Client: A tryptophan stands out on one helix of this site. The target is a polyketide cyclase/dehydrase/lipid transport protein from Pseudonocardiaceae: MDEFLPKWDFNEVHRITIGAPREAVMRAAMEVTWSDVPLAQLLMKLTRNDMTTYRRILGDIKQLLGKDEQEIVFGGIGSPNGTPELDPPGSASFRAFAEPGCRKTVMNVRYEGGVLSTETRVKATDEKTRRDFRVYWLFIRYGSGFIRRAVLSAIRRRVRRDLRNHTRSEG

The starting nanobody, numbered sequentially along its chain, is: EVQLVESGGGLVQAGGSLRLSCAASGSIPFILIMGWYRQAPGKQRVVVASISIFGIAIYSNSVKGRFTISRDNAKNTVYLQMNSLKPEDTAVYYCWLPSVFFFDYWGQGTQVTVSS

Predicted complex (target, then binder):
């Protein structure tokens, strides 16, 4: 994660303990859906949204920067003038990108030592963009944190369900 | 992947009206906010209006009282009703969808031109 965005203006970190094999935890993280999140289900019902439109929470994110056995890193560059192209793609170009008026975002999911964690980092490329995002951040950060904790809880419940089904299945 | 499809742009006389639509389809992220930005020639995109999943709207000062944003949550569609249009409203209008993970999704834009 530091290879993509070592410095940031804003961050949040959330953790949950999951006693399970790494492969099962990381698989569940990629497979969890919004239907696995009870609060999201309630919100959709209250606002008359169609849940079948919402798919995998993390697995459908297209902005993948890197992946290994313990960590998945997503990220992108937000620009009012469209999505910038990195040439070549990769950590060095992402790290070096500094065109004004943009927002650089990375988010990971990492499993280590029985703990699944997620960190989000945001860095603005100029002062105006940082000020605008700071106002937005102050209004949404506790709601964002609540959602992220709910997603981690849903992953843990899914891991437990998946392991129970695995030991029971294979008729 | 989410796809944002804008419609409703065009050429209109000053004082006229247009209604923009933007429908989200495909692998739609969890949508708490949808909105509209616009980009005048030679300028950066700036926010025009946004609307929460609960229908709470926020407008830029330049469009308050003239523009109305609304959304249909069941269709994942956002609308921008633009009344009392001025030449200063001439811009490319972009549909905007921020994800809860702070990744922004943009439409391809629709041109609005207001003649005097």
């Amino acid at each position: 994660m530091d290879e993509f965005l070592p410095k940031w203006d804003f961050n949040e970190v959330h953790r949950i303990t999951i006693g399970a094999p790494r492969e099962a935890v990381m698989r569940a993280a990629m497979e969890v859906t919004w239907s696995d999140v009870p609060l999201a289900q309630l919100l959709m019902k209250l606002t008359r949204n169609d849940m079948t439109t919402y798919r995998r929470i993390l697995g459908d994110i297209k902005q993948l920067l890197g992946k290994d056995e313990q960590e998945i890193v997503f990220g992108g560059i937000g620009s009012p003038n469209g999505t910038p192209e990195l040439d070549p793609p990769g950590s060095a170009s992402f790290r070096a990108f500094a065109e004004p008026g943009c927002r650089k975002t990375v988010m990971n999911v990492r499993y280590e030592g029985g703990v699944l964690s997620t960190e989000t980092r945001v860095k603005a490329t100029d002062e105006k963009t940082r000020r605008d995002f700071r106002v937005y951040w102050l209004f949404i950060r506790y709601g964002s944190g609540f959602i992220r904790r709910a997603v981690l809880s849903a992953i843990r419940r899914r891991v437990r369900r998946d392991l129970r089904n695995h030991t029971r299945s294979e008729g | 992947e989410v796809q944002l499809v804008e419609s409703g742009g065009g050429l209109v006389q000053a004082g006229g009206s247009l209604r923009l639509s933007c429908a989200a389809s495909g692998s739609i992220p969890f949508i708490l906010i949808m909105g509209w930005y616009r980009q005048a020639p030679g300028k950066q995109r700036v926010v025009v209006a946004s609307i929460s999943i609960f229908g709470i709207a926020i407008y830029s000062n330049s469009v308050k009282g003239r523009f109305t944003i609304s959304r249909d949550n069941a269709k994942n569609t956002v609308y921008l009703q633009m009344n009392s249009l001025k030449p200063e409203d001439t811009a490319v209008y972009y549909c905007w969808l921020p994800s809860v993970f702070f990744f922004d999704y943009w439409g391809q834009g629709t041109q609005v031109t207001v003649s005097s």

Consultant: That is target Trp34. All structures here are predictions, and each effect rests on a computed assessment of the interface, not a measurement.

Client: Are p.Pro29Phe and p.Ile53Leu likely to reinforce the interaction?

Consultant: No, they likely undermine it. In CDR1, Phe29 reaches target Trp34 where proline only grazed Tyr54, and CDR2's Leu53 keeps target Thr47. However, binder Val100 loses Trp34, so the ring may merely displace another contact.

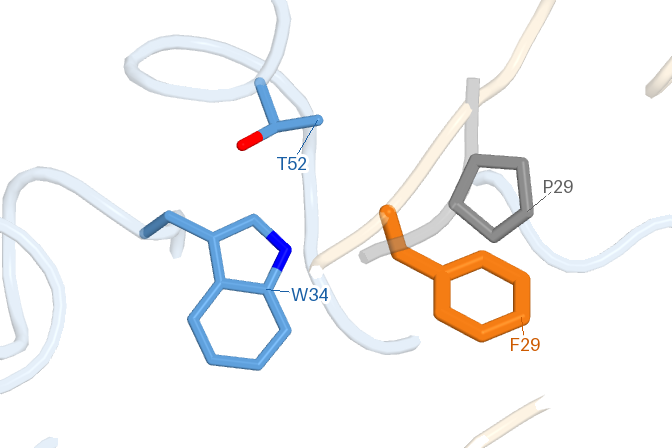
p.Pro29Phe near target Trp34 and Thr52, with the old side chain gray, the new orange and the target blue. Only one of the repeated predictions is pictured each time, with dashes for its possible hydrogen bonds; the text follows the consensus of the predictions, so the two can differ.

Client: Is p.Pro29Phe with p.Phe54Met expected to increase affinity?

Consultant: No, a decrease is expected. Phe29 now lies against target Asp60, an unpromising partner for a hydrophobic ring, while Met54 loosens phenylalanine's hold on target Leu43 and Thr47.

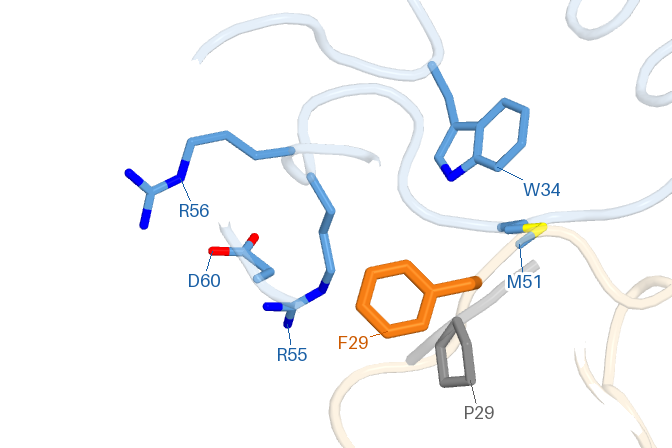
p.Pro29Phe near target Trp34, Arg55 and Asp60.

Client: Evaluate p.Phe30Lys with p.Val100Ser.

Consultant: Predicted affinity falls sharply, and no reliable pose emerges. Phe30 covered target Trp34, Ala40, Leu43 and Met44, and CDR3's Val100 met Trp34 and Ile147. Charged and polar replacements probably suit this greasy patch poorly.

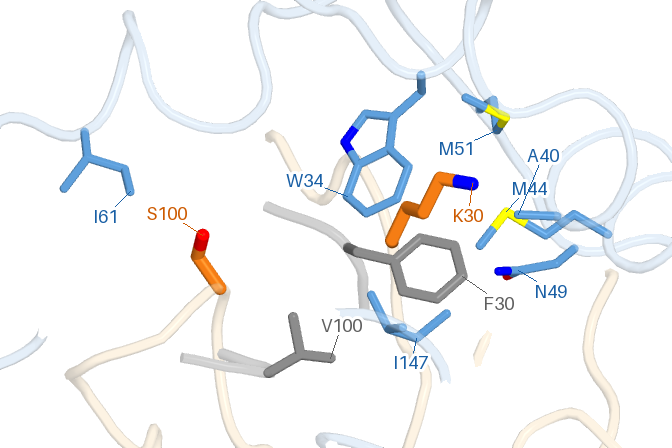
p.Phe30Lys and p.Val100Ser near target Trp34, Met44 and Ile147.

Client: Good or bad for binding: p.Ile28Ser with p.Val100Gln?

Consultant: Bad, as modelled. The pose shifts, moving binder position 28 from target Tyr54 to Trp34. Gln100 hydrogen-bonds through its backbone to target Ser144 and Arg148 but lacks valine's hydrophobic packing.

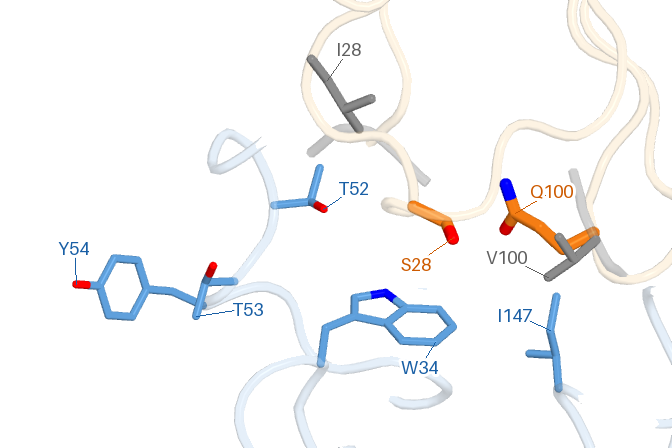
p.Val100Gln and p.Ile28Ser near target Trp34, Tyr54 and Ile147.

Client: Is combining p.Ile28Val, p.Ile31Val, p.Phe54Glu and p.Val100Leu favourable?

Consultant: It is predicted to be unfavourable, with a different pose. Leu100 preserves valine's packing, but Val28 and Val31 leave target Tyr54, and Glu54 abandons target Leu43 and Thr47, perhaps because its charge suits them badly.

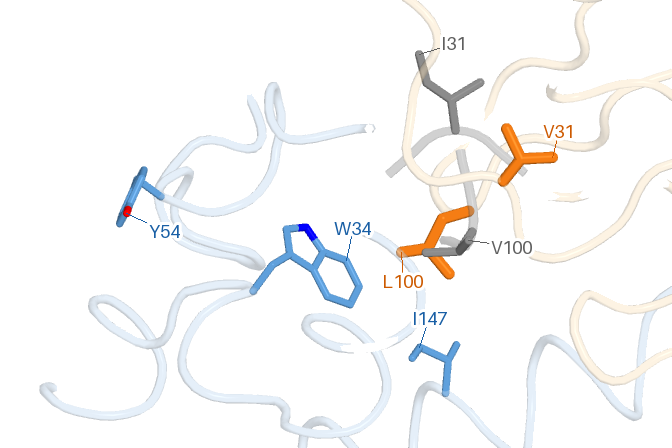
p.Val100Leu and p.Ile31Val near target Trp34, Tyr54 and Ile147.

Client: Would p.Phe30Ile and p.Ile53Leu reinforce the interaction?

Consultant: No, they likely weaken it. Ile30 keeps phenylalanine's partners and adds target Ile147, while Leu53 only skims Thr47 and binder Asn76 loses its hydrogen bond to target Tyr54. These mixed changes offer no clear explanation.

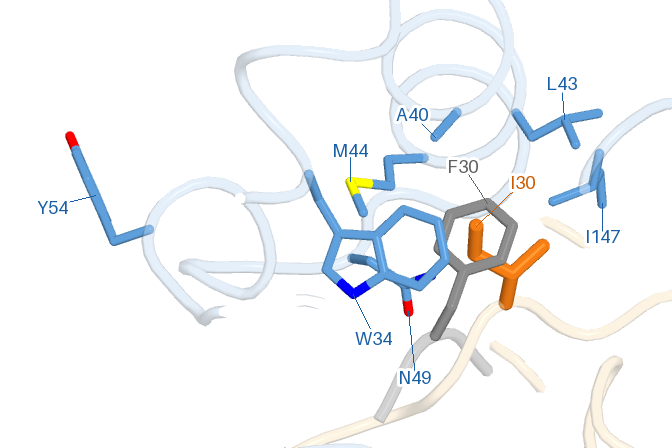
p.Phe30Ile near target Trp34, Met44 and Ile147.

Client: Should p.Phe30Ile with p.Pro98Val increase affinity?

Consultant: Yes, an increase is expected, and both mutations enter the current lead. Ile30 retains target Trp34 and Met44, while CDR3's Val98 reaches target Ile140 where proline had no lasting contact. The pose shifts, bringing binder Leu32 and Ile33 onto target Ile140 and Tyr136. Engaging that helix plausibly helps, though neither mutation is isolated.

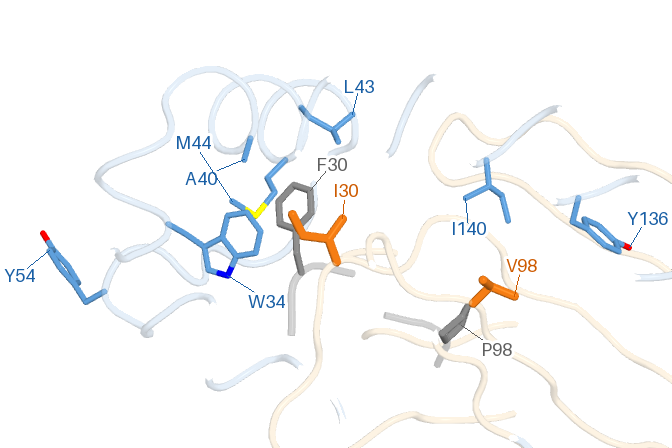
p.Phe30Ile and p.Pro98Val near target Trp34, Met44 and Ile140.

Client: What is the effect of p.Ser27Gly with p.Phe54Leu?

Consultant: No discernible change is predicted, so the current lead stays. Ser27 had little contact to lose, and Leu54 only brushes target Leu43 and Thr47, suggesting that phenylalanine's ring is dispensable.

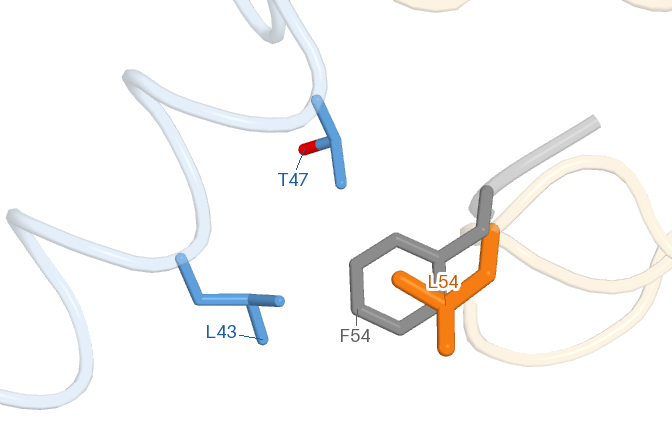
p.Phe54Leu near target Leu43 and Thr47.

Client: Good or bad: p.Leu32Tyr, p.Ile33Gly, p.Phe102Thr and p.Tyr105Gln?

Consultant: Very bad, by prediction. The pose shifts, binder positions 32 and 33 release target Ile140, and Gln105 loses target Lys62. Thr102 leaves the pocket that phenylalanine filled among target Thr120, Trp137 and Ile140, probably sacrificing much hydrophobic burial.

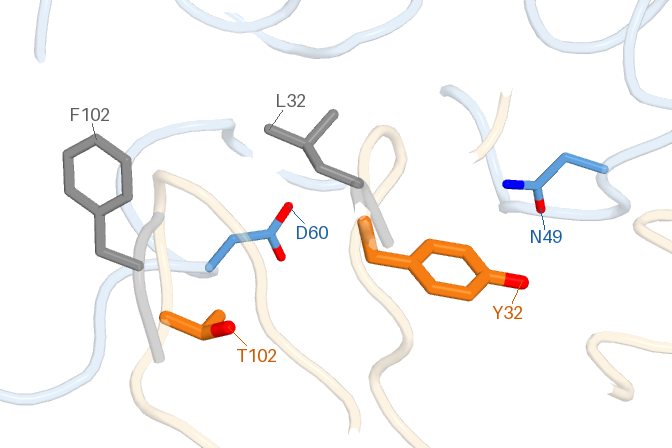
p.Phe102Thr and p.Leu32Tyr near target Asn49 and Asp60, with the old binder laid onto the new pose.

Client: State whether p.Ile28Trp, p.Phe54Val, p.Phe102Leu and p.Phe103Glu together are favourable.

Consultant: Unfavourable, as computed. Trp28 keeps a backbone bond to target Arg55, Val54 loses contact, and Leu102 retains target Ile140 in a shifted pose. Glu103 bonds to the target backbone but gives up phenylalanine's packing on target Gly75, Thr105 and Met107, possibly a poor trade.

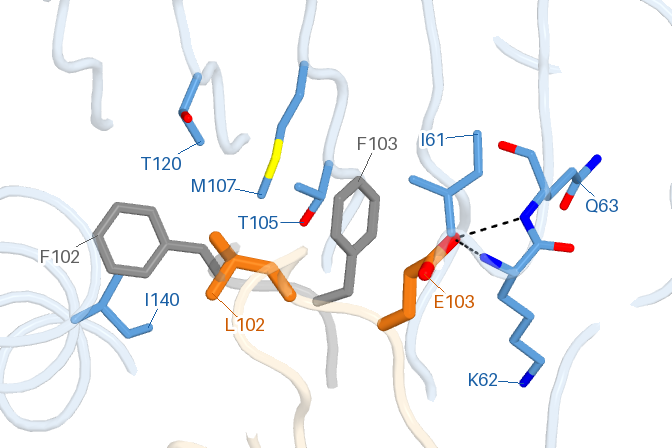
p.Phe102Leu and p.Phe103Glu near target Lys62, Thr105 and Ile140.

Client: Are p.Ile53Tyr, p.Phe54Leu, p.Phe101Tyr and p.Phe102Leu likely to reinforce the interaction?

Consultant: No, they likely leave it as is. Tyr53 trades target Thr47 for Gly143, and Leu54 disengages. Tyr101 preserves packing on target Trp34, Ile57, Ile61 and Met107, while Leu102 stays against target Thr120 and Trp137. Both CDR3 pockets remain occupied, which may explain the tolerance.

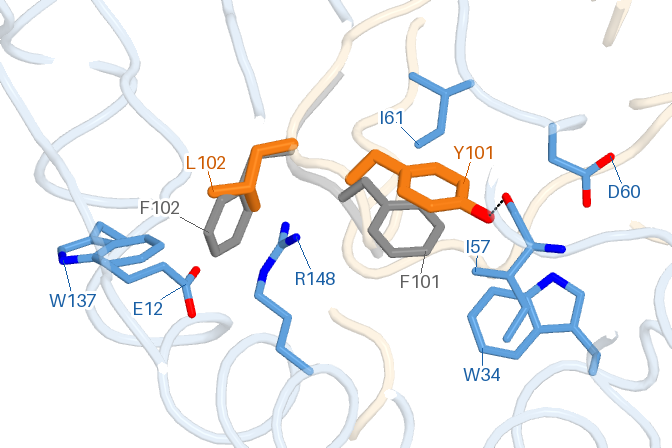
p.Phe102Leu and p.Phe101Tyr near target Trp34, Ile57 and Trp137.

Client: Are p.Ile28Gln and p.Trp96Tyr expected to raise affinity?

Consultant: No, they are expected to lower it. Gln28 loses the backbone bond to target Arg55. At CDR3's base, Tyr96 keeps tryptophan's contact with target Tyr136 and adds a hydrogen bond, apparently without enough benefit.

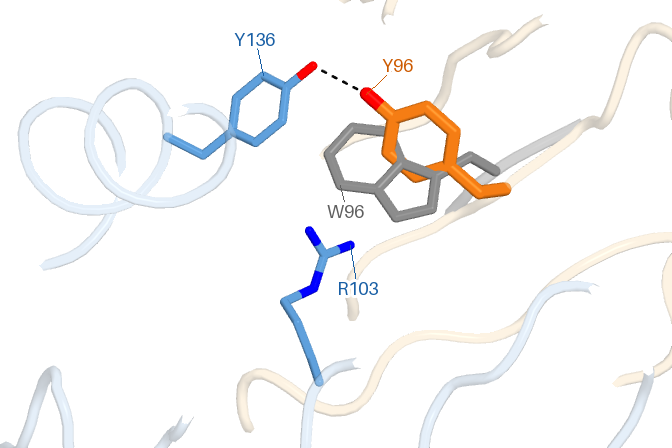
p.Trp96Tyr near target Arg103 and Tyr136.

Client: Evaluate p.Phe54Glu with p.Phe103Gly.

Consultant: Modelled affinity decreases, and the nanobody docks differently. Glu54 swaps hydrophobic packing for a salt bridge with target Arg55. Gly103 has no side chain to cover target Ile61, Gly75 and Thr105, which probably removes an anchor.

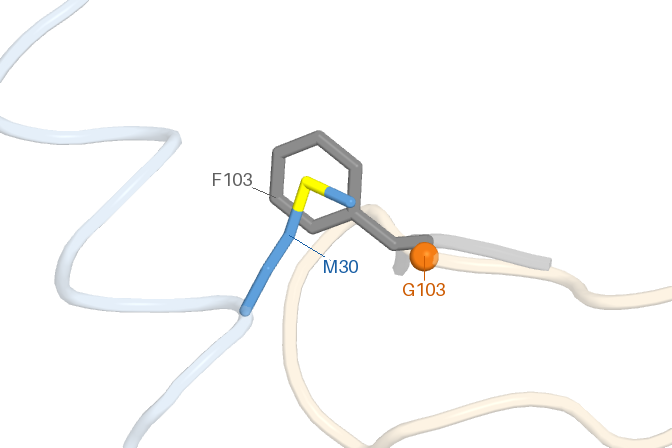
p.Phe103Gly near target Met30, with the old binder laid onto the new pose.

Client: Good or bad: p.Ser50Glu with p.Asp104Arg?

Consultant: Very bad in the prediction, which finds no convincing pose. CDR2's Ser50 hydrogen-bonded to target Tyr136, and CDR3's Asp104 formed a salt bridge with target Arg103. Glutamate may crowd the former, and arginine may repel the latter.

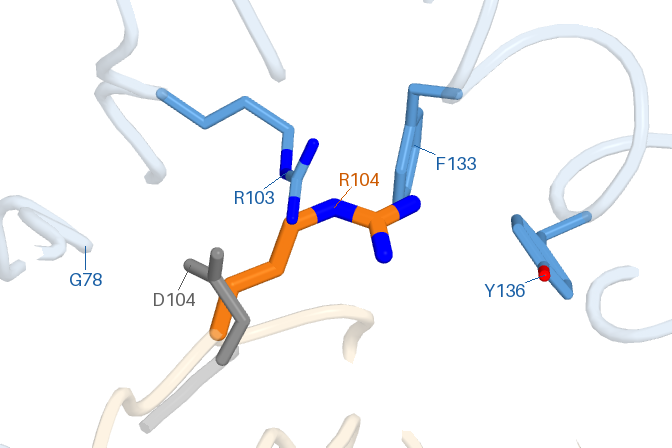
p.Asp104Arg near target Arg103 and Tyr136, with the variant laid onto the earlier pose.

Client: Are p.Phe101Met, p.Phe102Gln, p.Asp104Asn and p.Tyr105Arg favourable?

Consultant: They are predicted to be strongly unfavourable. Met101 keeps target Ile57 and Met107 but loses Trp34, and polar Gln102 vacates its pocket. Asn104 forfeits the salt bridge, and Arg105 leaves the like-charged target Lys62. Any of these could contribute.

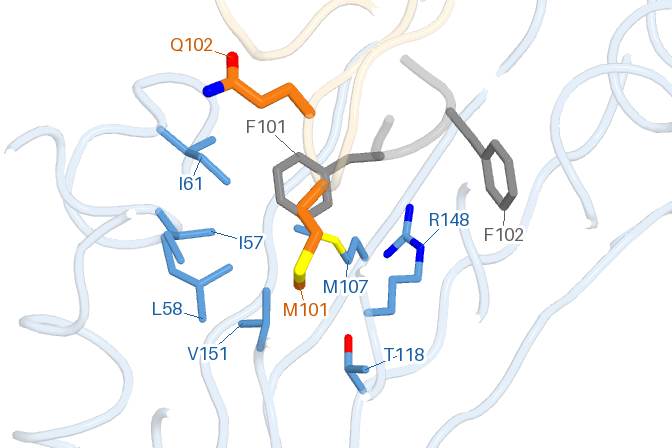
p.Phe101Met and p.Phe102Gln near target Ile57, Met107 and Arg148.

Client: Would p.Ser52Leu, p.Ile53Leu, p.Phe54Leu and p.Phe102Leu reinforce the interaction?

Consultant: Yes, they likely do, and all join the current lead. Leu52 reaches target Phe139 where serine made no stable contact, Leu53 holds target Leu43 and Thr47, and Leu54 grazes them. Leu102 keeps its pocket, adding target Val122 and a backbone bond to target Thr105. Those additions also appear in an earlier neutral step, so Leu52 is a plausible but unproven contributor.

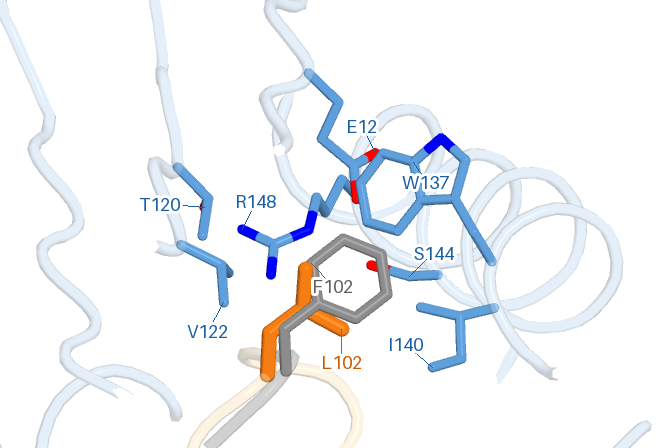
p.Phe102Leu near target Thr120, Val122 and Trp137.

Client: Should p.Ile28Val, p.Phe103Trp, p.Asp104Met and p.Tyr105His increase affinity?

Consultant: No, a large decrease is expected. Trp103 keeps most of phenylalanine's contacts, but Val28 drops the bond to target Arg55 and His105 loses target Lys62. Uncharged Met104 touches target Arg103 without the salt bridge, a loss that may be costly.

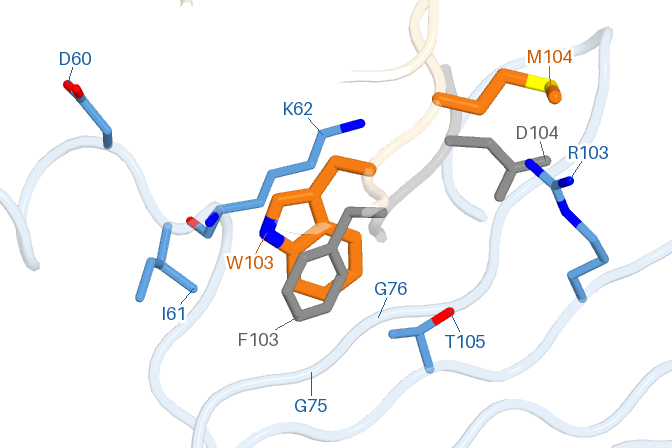
p.Phe103Trp and p.Asp104Met near target Ile61, Arg103 and Thr105.

Client: Which design is best overall?

Consultant: The one carrying p.Phe30Ile, p.Ser52Leu, p.Ile53Leu, p.Phe54Leu, p.Pro98Val and p.Phe102Leu. Its interface is confidently modelled, and it is predicted to bind far better than the start: EVQLVESGGGLVQAGGSLRLSCAASGSIPIILIMGWYRQAPGKQRVVVASILLLGIAIYSNSVKGRFTISRDNAKNTVYLQMNSLKPEDTAVYYCWLVSVFLFDYWGQGTQVTVSS

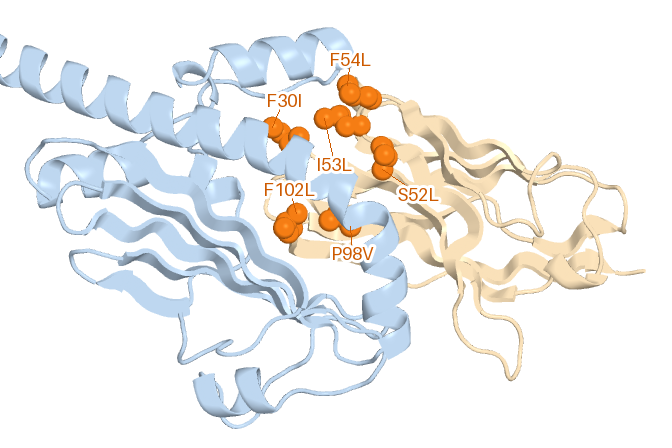
The final complex, with the target pale blue, the binder pale orange and mutated side chains as orange spheres.

Client: What does this target want from a binder?

Consultant: The predictions favour a hydrophobic CDR3 tip: Val100 against target Ile147, an aromatic at 101 beside target Trp34, leucine or phenylalanine at 102 beside target Trp137, and Phe103 over target Gly75. Next to these, they favour Asp104 paired with target Arg103, and Tyr105 on target Lys62.

Around that core, they favour aliphatic binder residues: Ile30 on target Trp34 and Met44, Leu32 and Ile33 on Ile140, Leu52 on Phe139, and Leu53 on Leu43 and Thr47. Small, polar Ser50 suits target Tyr136, while binder position 54 needs no ring.

They disfavour polar or charged replacements at binder positions 30, 100, 102 and 103, glycine at 103, and losing the acid at 104. Since every step combines mutations, these individual preferences remain inferences.